Q: The target is adenylate kinase from Clostridiaceae: MDKAFKVYIIGSVASGKTTLAKKISESSGIPYYELDNVIWKKHEDGDIKRTAEERDEIFNNIVNKDSWIIEDVCRSCFKDGLKKADLIIVLDIPAFYRKKNILLRWIKQNLGLEKSDYKPTIKMLRLMYKWCNEYDDKKDQFMKKIDPYMDKVKIMKTYPKYDII

The starting binder is a nanobody: EVQLVESGGGLVQPGGSLTLSCAASGFTISEFHMAWYRQAPGKKRELVAYIRIDDTTHYMKSVKGRFTISRDNAKNSVYLQMNSLRAEDTAVYYCAAFDYDGELEYWGQGTLVTVSS

In silico complex, binder last:
Amino acid sequence: MDKAFKVYIIGSVASGKTTLAKKISESSGIPYYELDNVIWKKHEDGDIKRTAEERDEIFNNIVNKDSWIIEDVCRSCFKDGLKKADLIIVLDIPAFYRKKNILLRWIKQNLGLEKSDYKPTIKMLRLMYKWCNEYDDKKDQFMKKIDPYMDKVKIMKTYPKYDII
Amino acid sequence: EVQLVESGGGLVQPGGSLTLSCAASGFTISEFHMAWYRQAPGKKRELVAYIRIDDTTHYMKSVKGRFTISRDNAKNSVYLQMNSLRAEDTAVYYCAAFDYDGELEYWGQGTLVTVSS
Repeated sequence: MDKAFKVYIIGSVASGKTTLAKKISESSGIPYYELDNVIWKKHEDGDIKRTAEERDEIFNNIVNKDSWIIEDVCRSCFKDGLKKADLIIVLDIPAFYRKKNILLRWIKQNLGLEKSDYKPTIKMLRLMYKWCNEYDDKKDQFMKKIDPYMDKVKIMKTYPKYDII
Repeated sequence: EVQLVESGGGLVQPGGSLTLSCAASGFTISEFHMAWYRQAPGKKRELVAYIRIDDTTHYMKSVKGRFTISRDNAKNSVYLQMNSLRAEDTAVYYCAAFDYDGELEYWGQGTLVTVSS
């Protein structure tokens, strides 16, 4: 893309939103940002919660640029990204496939084949399924936030293909 | 009604110890990140100790080895054991809770800790 372009990708845990963000970034040269890293400060001693002031400053610095790709679970604090985006992509992957991906990643993390943000305990697996369900329960609510911008929304119901790129 | 209520603050001599408690109501702490912050006069509020949903912990450098954060899910309470206290630890200490994605954010009223001779 030679033009300034702003993309907001929305999806649950295990929806493939980070993979899609990376793919668009590679093809366009536009930098991507996982907004979870704006919520949580990466630190050698573990991730810690940013203050709302810090979070909002970092977020505003990103979305005030001419081009960006952001991905999130559609948190309320990042609502201004919906207004500023040129394209909003909603990854509406069926829950069965998202939960399958949660389990596969949990297994890989327990085998040492993949790093994890949380200790991959059985409690954490159960919580990730609960969060997946809560995202689906809140879907009507976050779709109302998106309603004013439906002219720039694209809904995807299948995982992006990963193996070519 | 969501509440976080801190207790255990007070006056203590340098080198002394205190245990801060934070009793939570209206939500289940086992599903939240729990933290202790502090604010000294004229300074910004700063993170002291953090216990994540998976029970991993993080401490600011100046308190590491001296302070221990813990939680008791049965009592729905979080604790900060403060040992080897220094004058620089004097502050109002706040309990905080954050859900997994950081959208829910709860704060207590604070408890004063004064470290003075």

Where do they meet?

A: The target offers nonpolar side chains (Trp40, Ile48, Tyr118, Met124, Trp131) among charged ones (Asp45, Lys49, Arg75, Lys123). All three CDR loops of the binder take part. Structures and binding effects alike are computed, not measured, and may be mistaken. Numbering is sequential, not an antibody scheme.

Q: Binder Tyr100, in CDR3, rests against target Trp131. Which binds more tightly, the Y100H mutant or the starting design?

A: The mutant is predicted to, and it becomes the working design. His100 stays against Trp131 and adds a hydrogen bond to it, so a ring nitrogen probably supplies the gain.

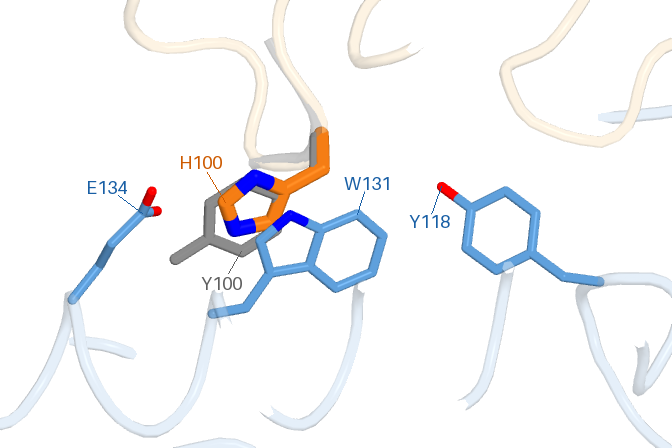
Y100H near target Tyr118, Trp131 and Glu134, with the old side chain gray, the new one orange and target residues blue. Throughout, dashed lines are the polar contacts of just the one model drawn; some don't hold up in repeat predictions, and the text doesn't count them.

Q: Binder Glu103, in CDR3, contacts target Arg75 and hydrogen-bonds to the Ser76 backbone. Does E103G favor or disfavor binding?

A: It disfavors predicted binding, so Glu103 stays. Glycine hardly reaches Arg75 and loses the hydrogen bond, which apparently outweighs new contacts elsewhere.

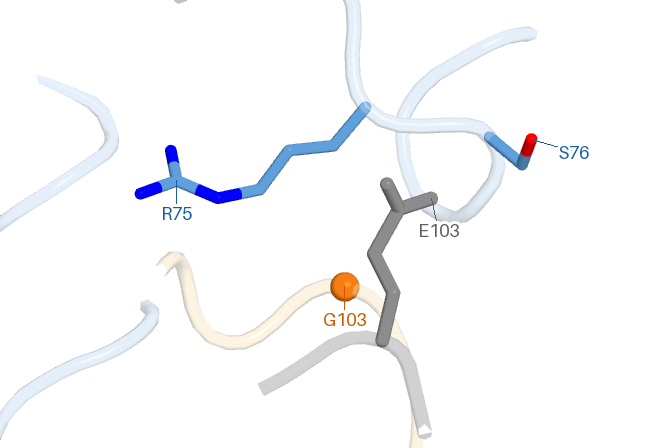
E103G beside target Arg75 and Ser76.

Q: Binder Gly102, in CDR3, only grazes target Ile39, Trp40 and Lys49. What affinity change is expected for G102Q?

A: A large predicted decrease, so Gly102 stays. Glutamine merely brushes Lys49, and the contacts don't explain the drop. The loop may need glycine's small size or backbone freedom.

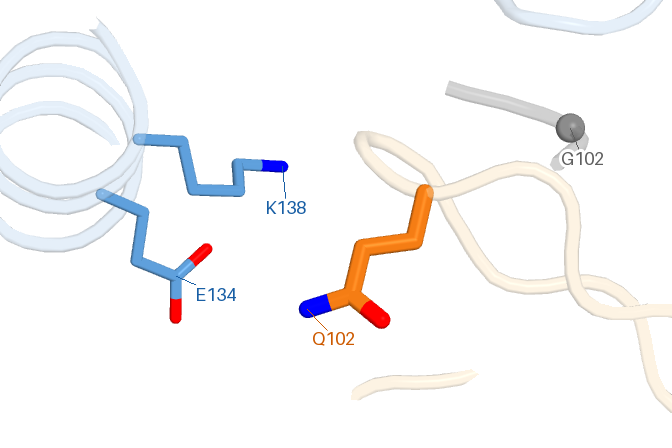
G102Q near target Glu134 and Lys138, with the old binder laid onto the new pose.

Q: Binder His33, in CDR1, sits against target Trp40 and Tyr118, hydrogen-bonding to the latter. Would I regret ordering H33Y?

A: Probably; modelled binding gets worse, and His33 stays. Tyrosine makes the same contacts, but binder Ile53 loses touch with target Met124. The larger ring may disturb the neighboring fit.

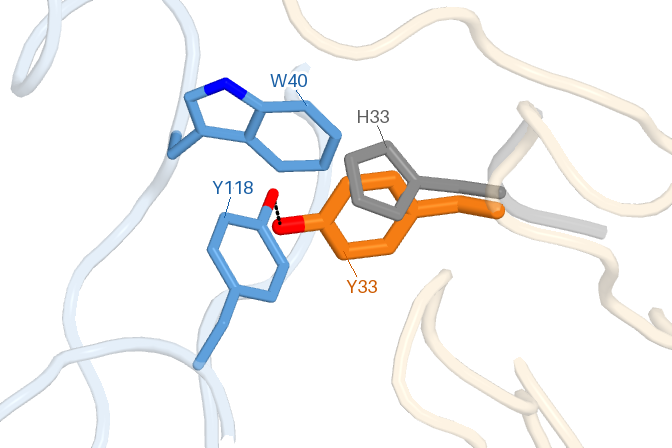
H33Y beside target Trp40 and Tyr118.

Q: Binder Tyr50, in CDR2, touches target Asp47 and Ile48 and hydrogen-bonds to the Asp47 backbone. Is Y50R good or bad for binding?

A: Neither, by prediction, so Tyr50 remains. Arginine hydrogen-bonds to the target backbone at Asp45, Gly46 and Asp47. However, binder Leu47 and Ile53 lose their respective contacts with target Ile48 and Met124, so polar gains may cancel nonpolar losses.

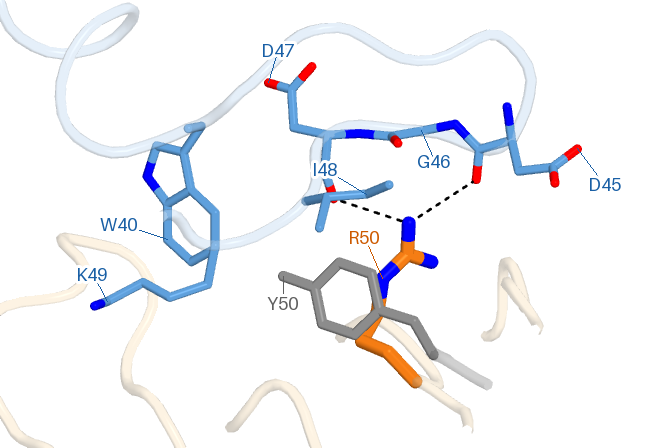
Y50R with target Trp40 and the stretch from Asp45 to Lys49.

Q: Binder His58, in CDR2, contacts target His43, Asp45 and Ile48, with a hydrogen bond to His43. Which binds more tightly, H58T or the working design?

A: Neither; their predictions look equivalent, and His58 is kept. Threonine still touches His43 and Ile48, suggesting that the lost hydrogen bond contributes little.

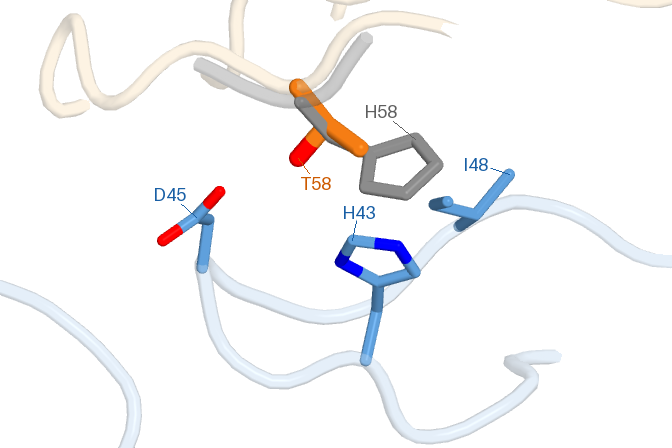
H58T among target His43, Asp45 and Ile48.

Q: Binder Ile53, in CDR2, lies against target Met124 and Trp131, and its backbone hydrogen-bonds to Lys123. Does I53W favor binding or disfavor it?

A: It strongly disfavors computed binding, so Ile53 stays. Tryptophan touches target Tyr118, Met124, Leu127 and Trp131, but the bonds to Lys123 from this position and binder Ser30 vanish. Binder His33 also loses its hold on Tyr118. The bulky ring probably pushes its neighbors out of place.

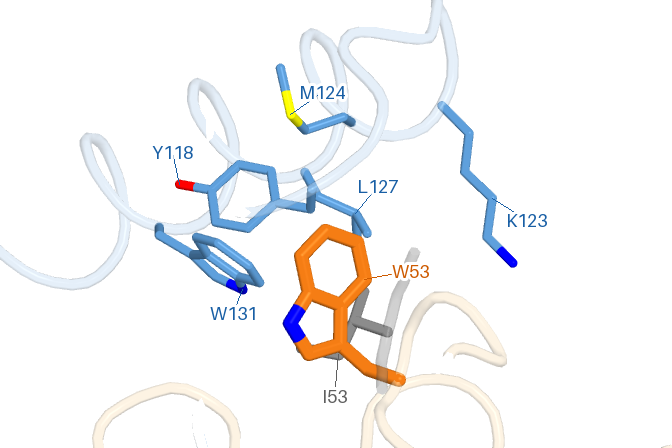
I53W among target Tyr118, Lys123, Met124, Leu127 and Trp131.

Q: Binder Thr57, in CDR2, scarcely meets target Asp45. How is affinity expected to change with T57K?

A: No change to speak of is predicted, and Thr57 remains. Lysine also just skims Asp45, probably too loosely for the opposite charges to matter.

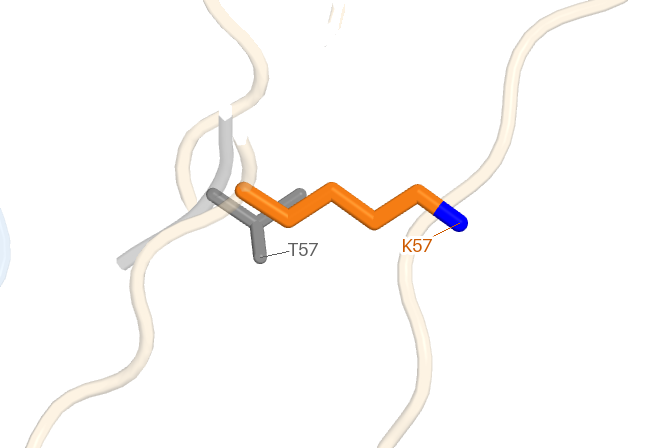
T57K, with no target residue close enough to be drawn.

Q: Binder Asp54, in CDR2, touches target Tyr118 and Met124 and hydrogen-bonds to the Lys119 backbone. Is D54I a mutation I'd regret?

A: Probably; predicted binding weakens, so Asp54 stays. Isoleucine still touches both side chains but cannot make that hydrogen bond, a likely anchor. Binder Ser30 also loses its bond to target Lys123.

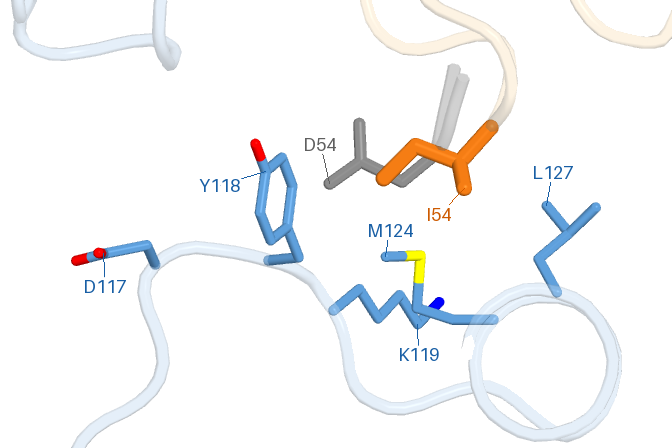
D54I near target Tyr118, Lys119 and Met124.

Q: Binder Arg52, in CDR2, contacts target Gly46 and Tyr118, forms a salt bridge with Asp47 and hydrogen-bonds to the Asp117 backbone. Good or bad for binding: R52F?

A: Bad, in the prediction, so the working design is unchanged. Phenylalanine lies along target Asp45, Gly46 and Asp47. Its ring offers no hydrogen-bonding group, which probably suits this polar stretch poorly.

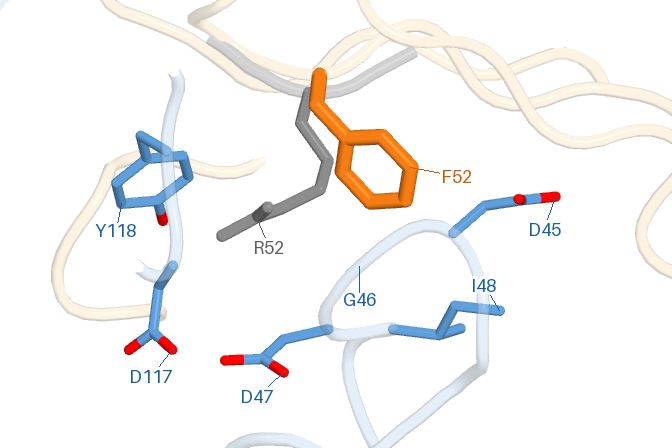
R52F near target Asp45, Gly46, Asp47, Asp117 and Tyr118.

Q: Take binder His33 again, against target Trp40 and Tyr118. Which binds more tightly, H33I or the working design?

A: The working design, by a wide predicted margin, so His33 stays. Isoleucine keeps Trp40 but loses Tyr118, and binder contacts with target Lys123, Met124 and Asp45 also slip. Since tyrosine falls short too, this spot seems to need a compact polar ring.

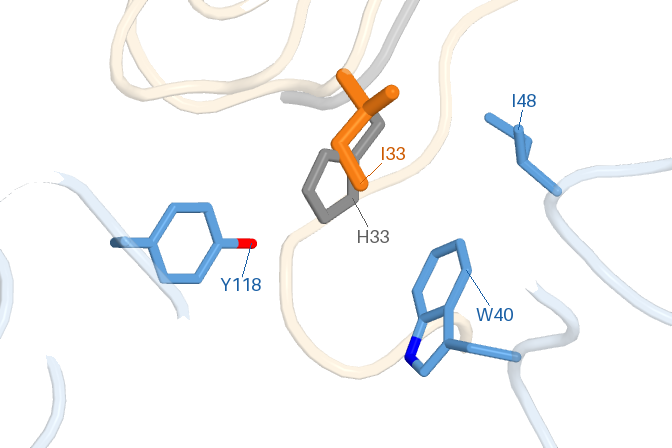
H33I with target Trp40, Ile48 and Tyr118.

Q: Back at binder Asp54, beside target Tyr118 and Met124 and bonded to Lys119, does D54W favor or disfavor binding?

A: It disfavors modelled binding, and Asp54 remains. Like isoleucine, tryptophan touches Tyr118 and Met124 without bonding to Lys119, again suggesting that bond matters. Binder His33 also parts from Tyr118.

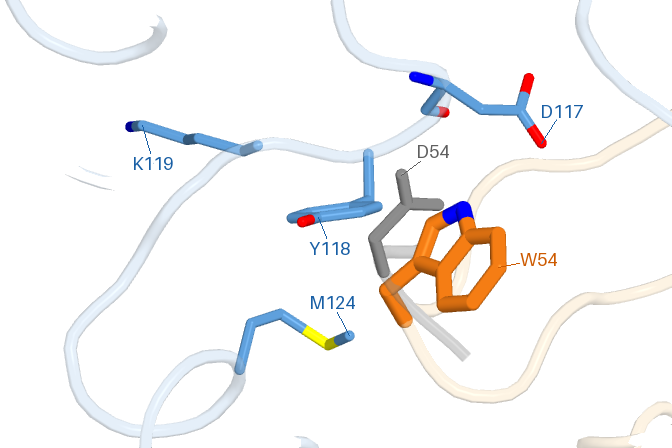
D54W near target Asp117, Tyr118, Lys119 and Met124.

Q: Binder Asp101, in CDR3, hydrogen-bonds through its backbone to target Arg75. What is the expected affinity change for D101L?

A: A predicted increase, and this mutant becomes the working design. Leucine keeps the backbone bond and settles against target Val73 and Arg75. The added nonpolar contact probably explains the gain, since even arginine has a hydrocarbon stem to lean on.

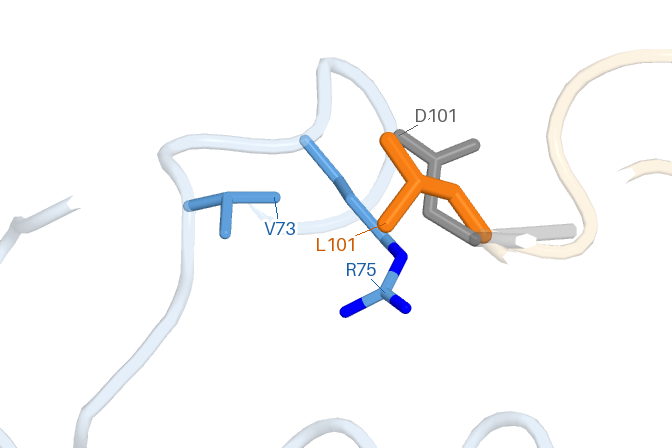
D101L beside target Val73 and Arg75.

Q: Binder Arg52 now forms salt bridges with target Asp47 and Asp117, bonds to the Asp117 backbone and touches Tyr118. Would I regret ordering R52Y?

A: No, it improves predicted binding and joins the working design. Tyrosine gives up the salt bridges but lies on target Gly46 and Asp47, hydrogen-bonding to the Asp47 backbone. Its hydroxyl may supply what phenylalanine lacks, although the two mutants also differ at binder position 101.

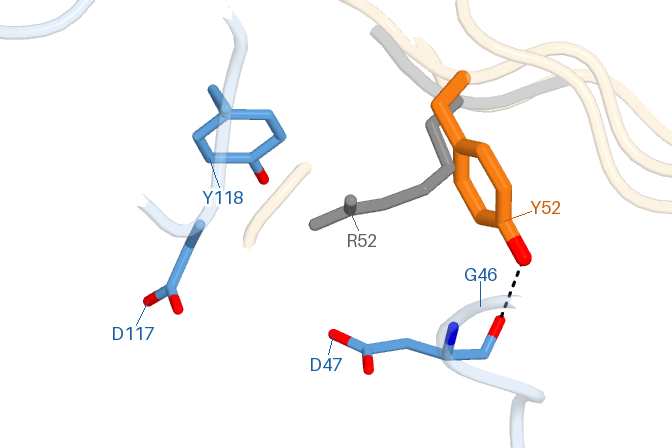
R52Y with target Gly46, Asp47, Asp117 and Tyr118.

Q: Binder His100 touches target Trp131 and hydrogen-bonds to it. Is H100P good or bad for binding?

A: Bad, as computed, so His100 stays. Proline still touches Trp131, and its backbone hydrogen-bonds to target Trp40. That apparently cannot replace the lost bond to Trp131, and proline may also constrain the loop.

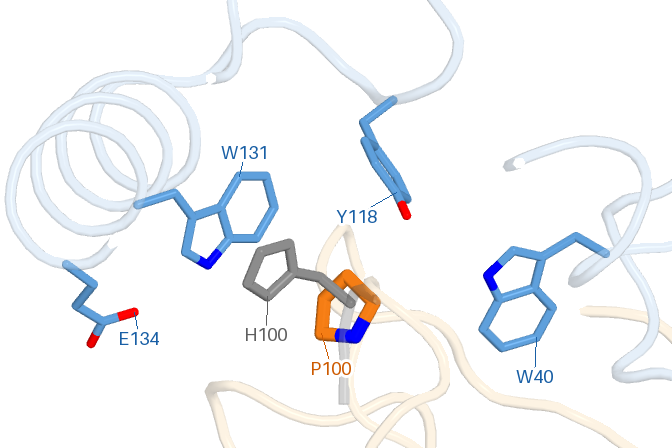
H100P among target Trp40, Tyr118, Trp131 and Glu134.

Q: Which design is best overall?

A: The one carrying Y100H, D101L and R52Y, predicted to bind far better than the start, with a confidently modelled interface: EVQLVESGGGLVQPGGSLTLSCAASGFTISEFHMAWYRQAPGKKRELVAYIYIDDTTHYMKSVKGRFTISRDNAKNSVYLQMNSLRAEDTAVYYCAAFDHLGELEYWGQGTLVTVSS

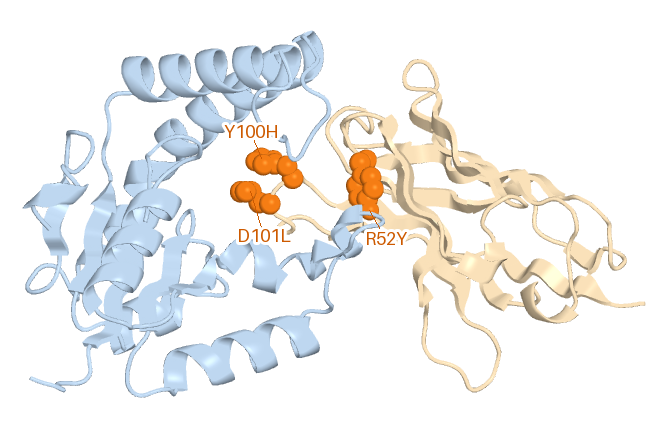
The final complex, with the target pale blue, the binder pale orange and the mutated side chains as orange spheres.

Q: What does this target want from a binder?

A: The predictions favor side chains that combine close fit with a hydrogen bond: binder His33 at target Tyr118, binder His100 at target Trp131, and binder Tyr52 and Asp54 at the target backbone of Asp47 and Lys119, respectively. They also favor medium-sized nonpolar residues, with binder Ile53 against target Met124 and Trp131, and binder Leu101 against target Val73 and Arg75.

On the binder, they support keeping Gly102 and Glu103, while positions 50, 57 and 58 tolerate the mutations tried. They argue against bulkier rings at 33 and 53, and against side chains that give up the hydrogen bonds at 33, 52, 54 and 100.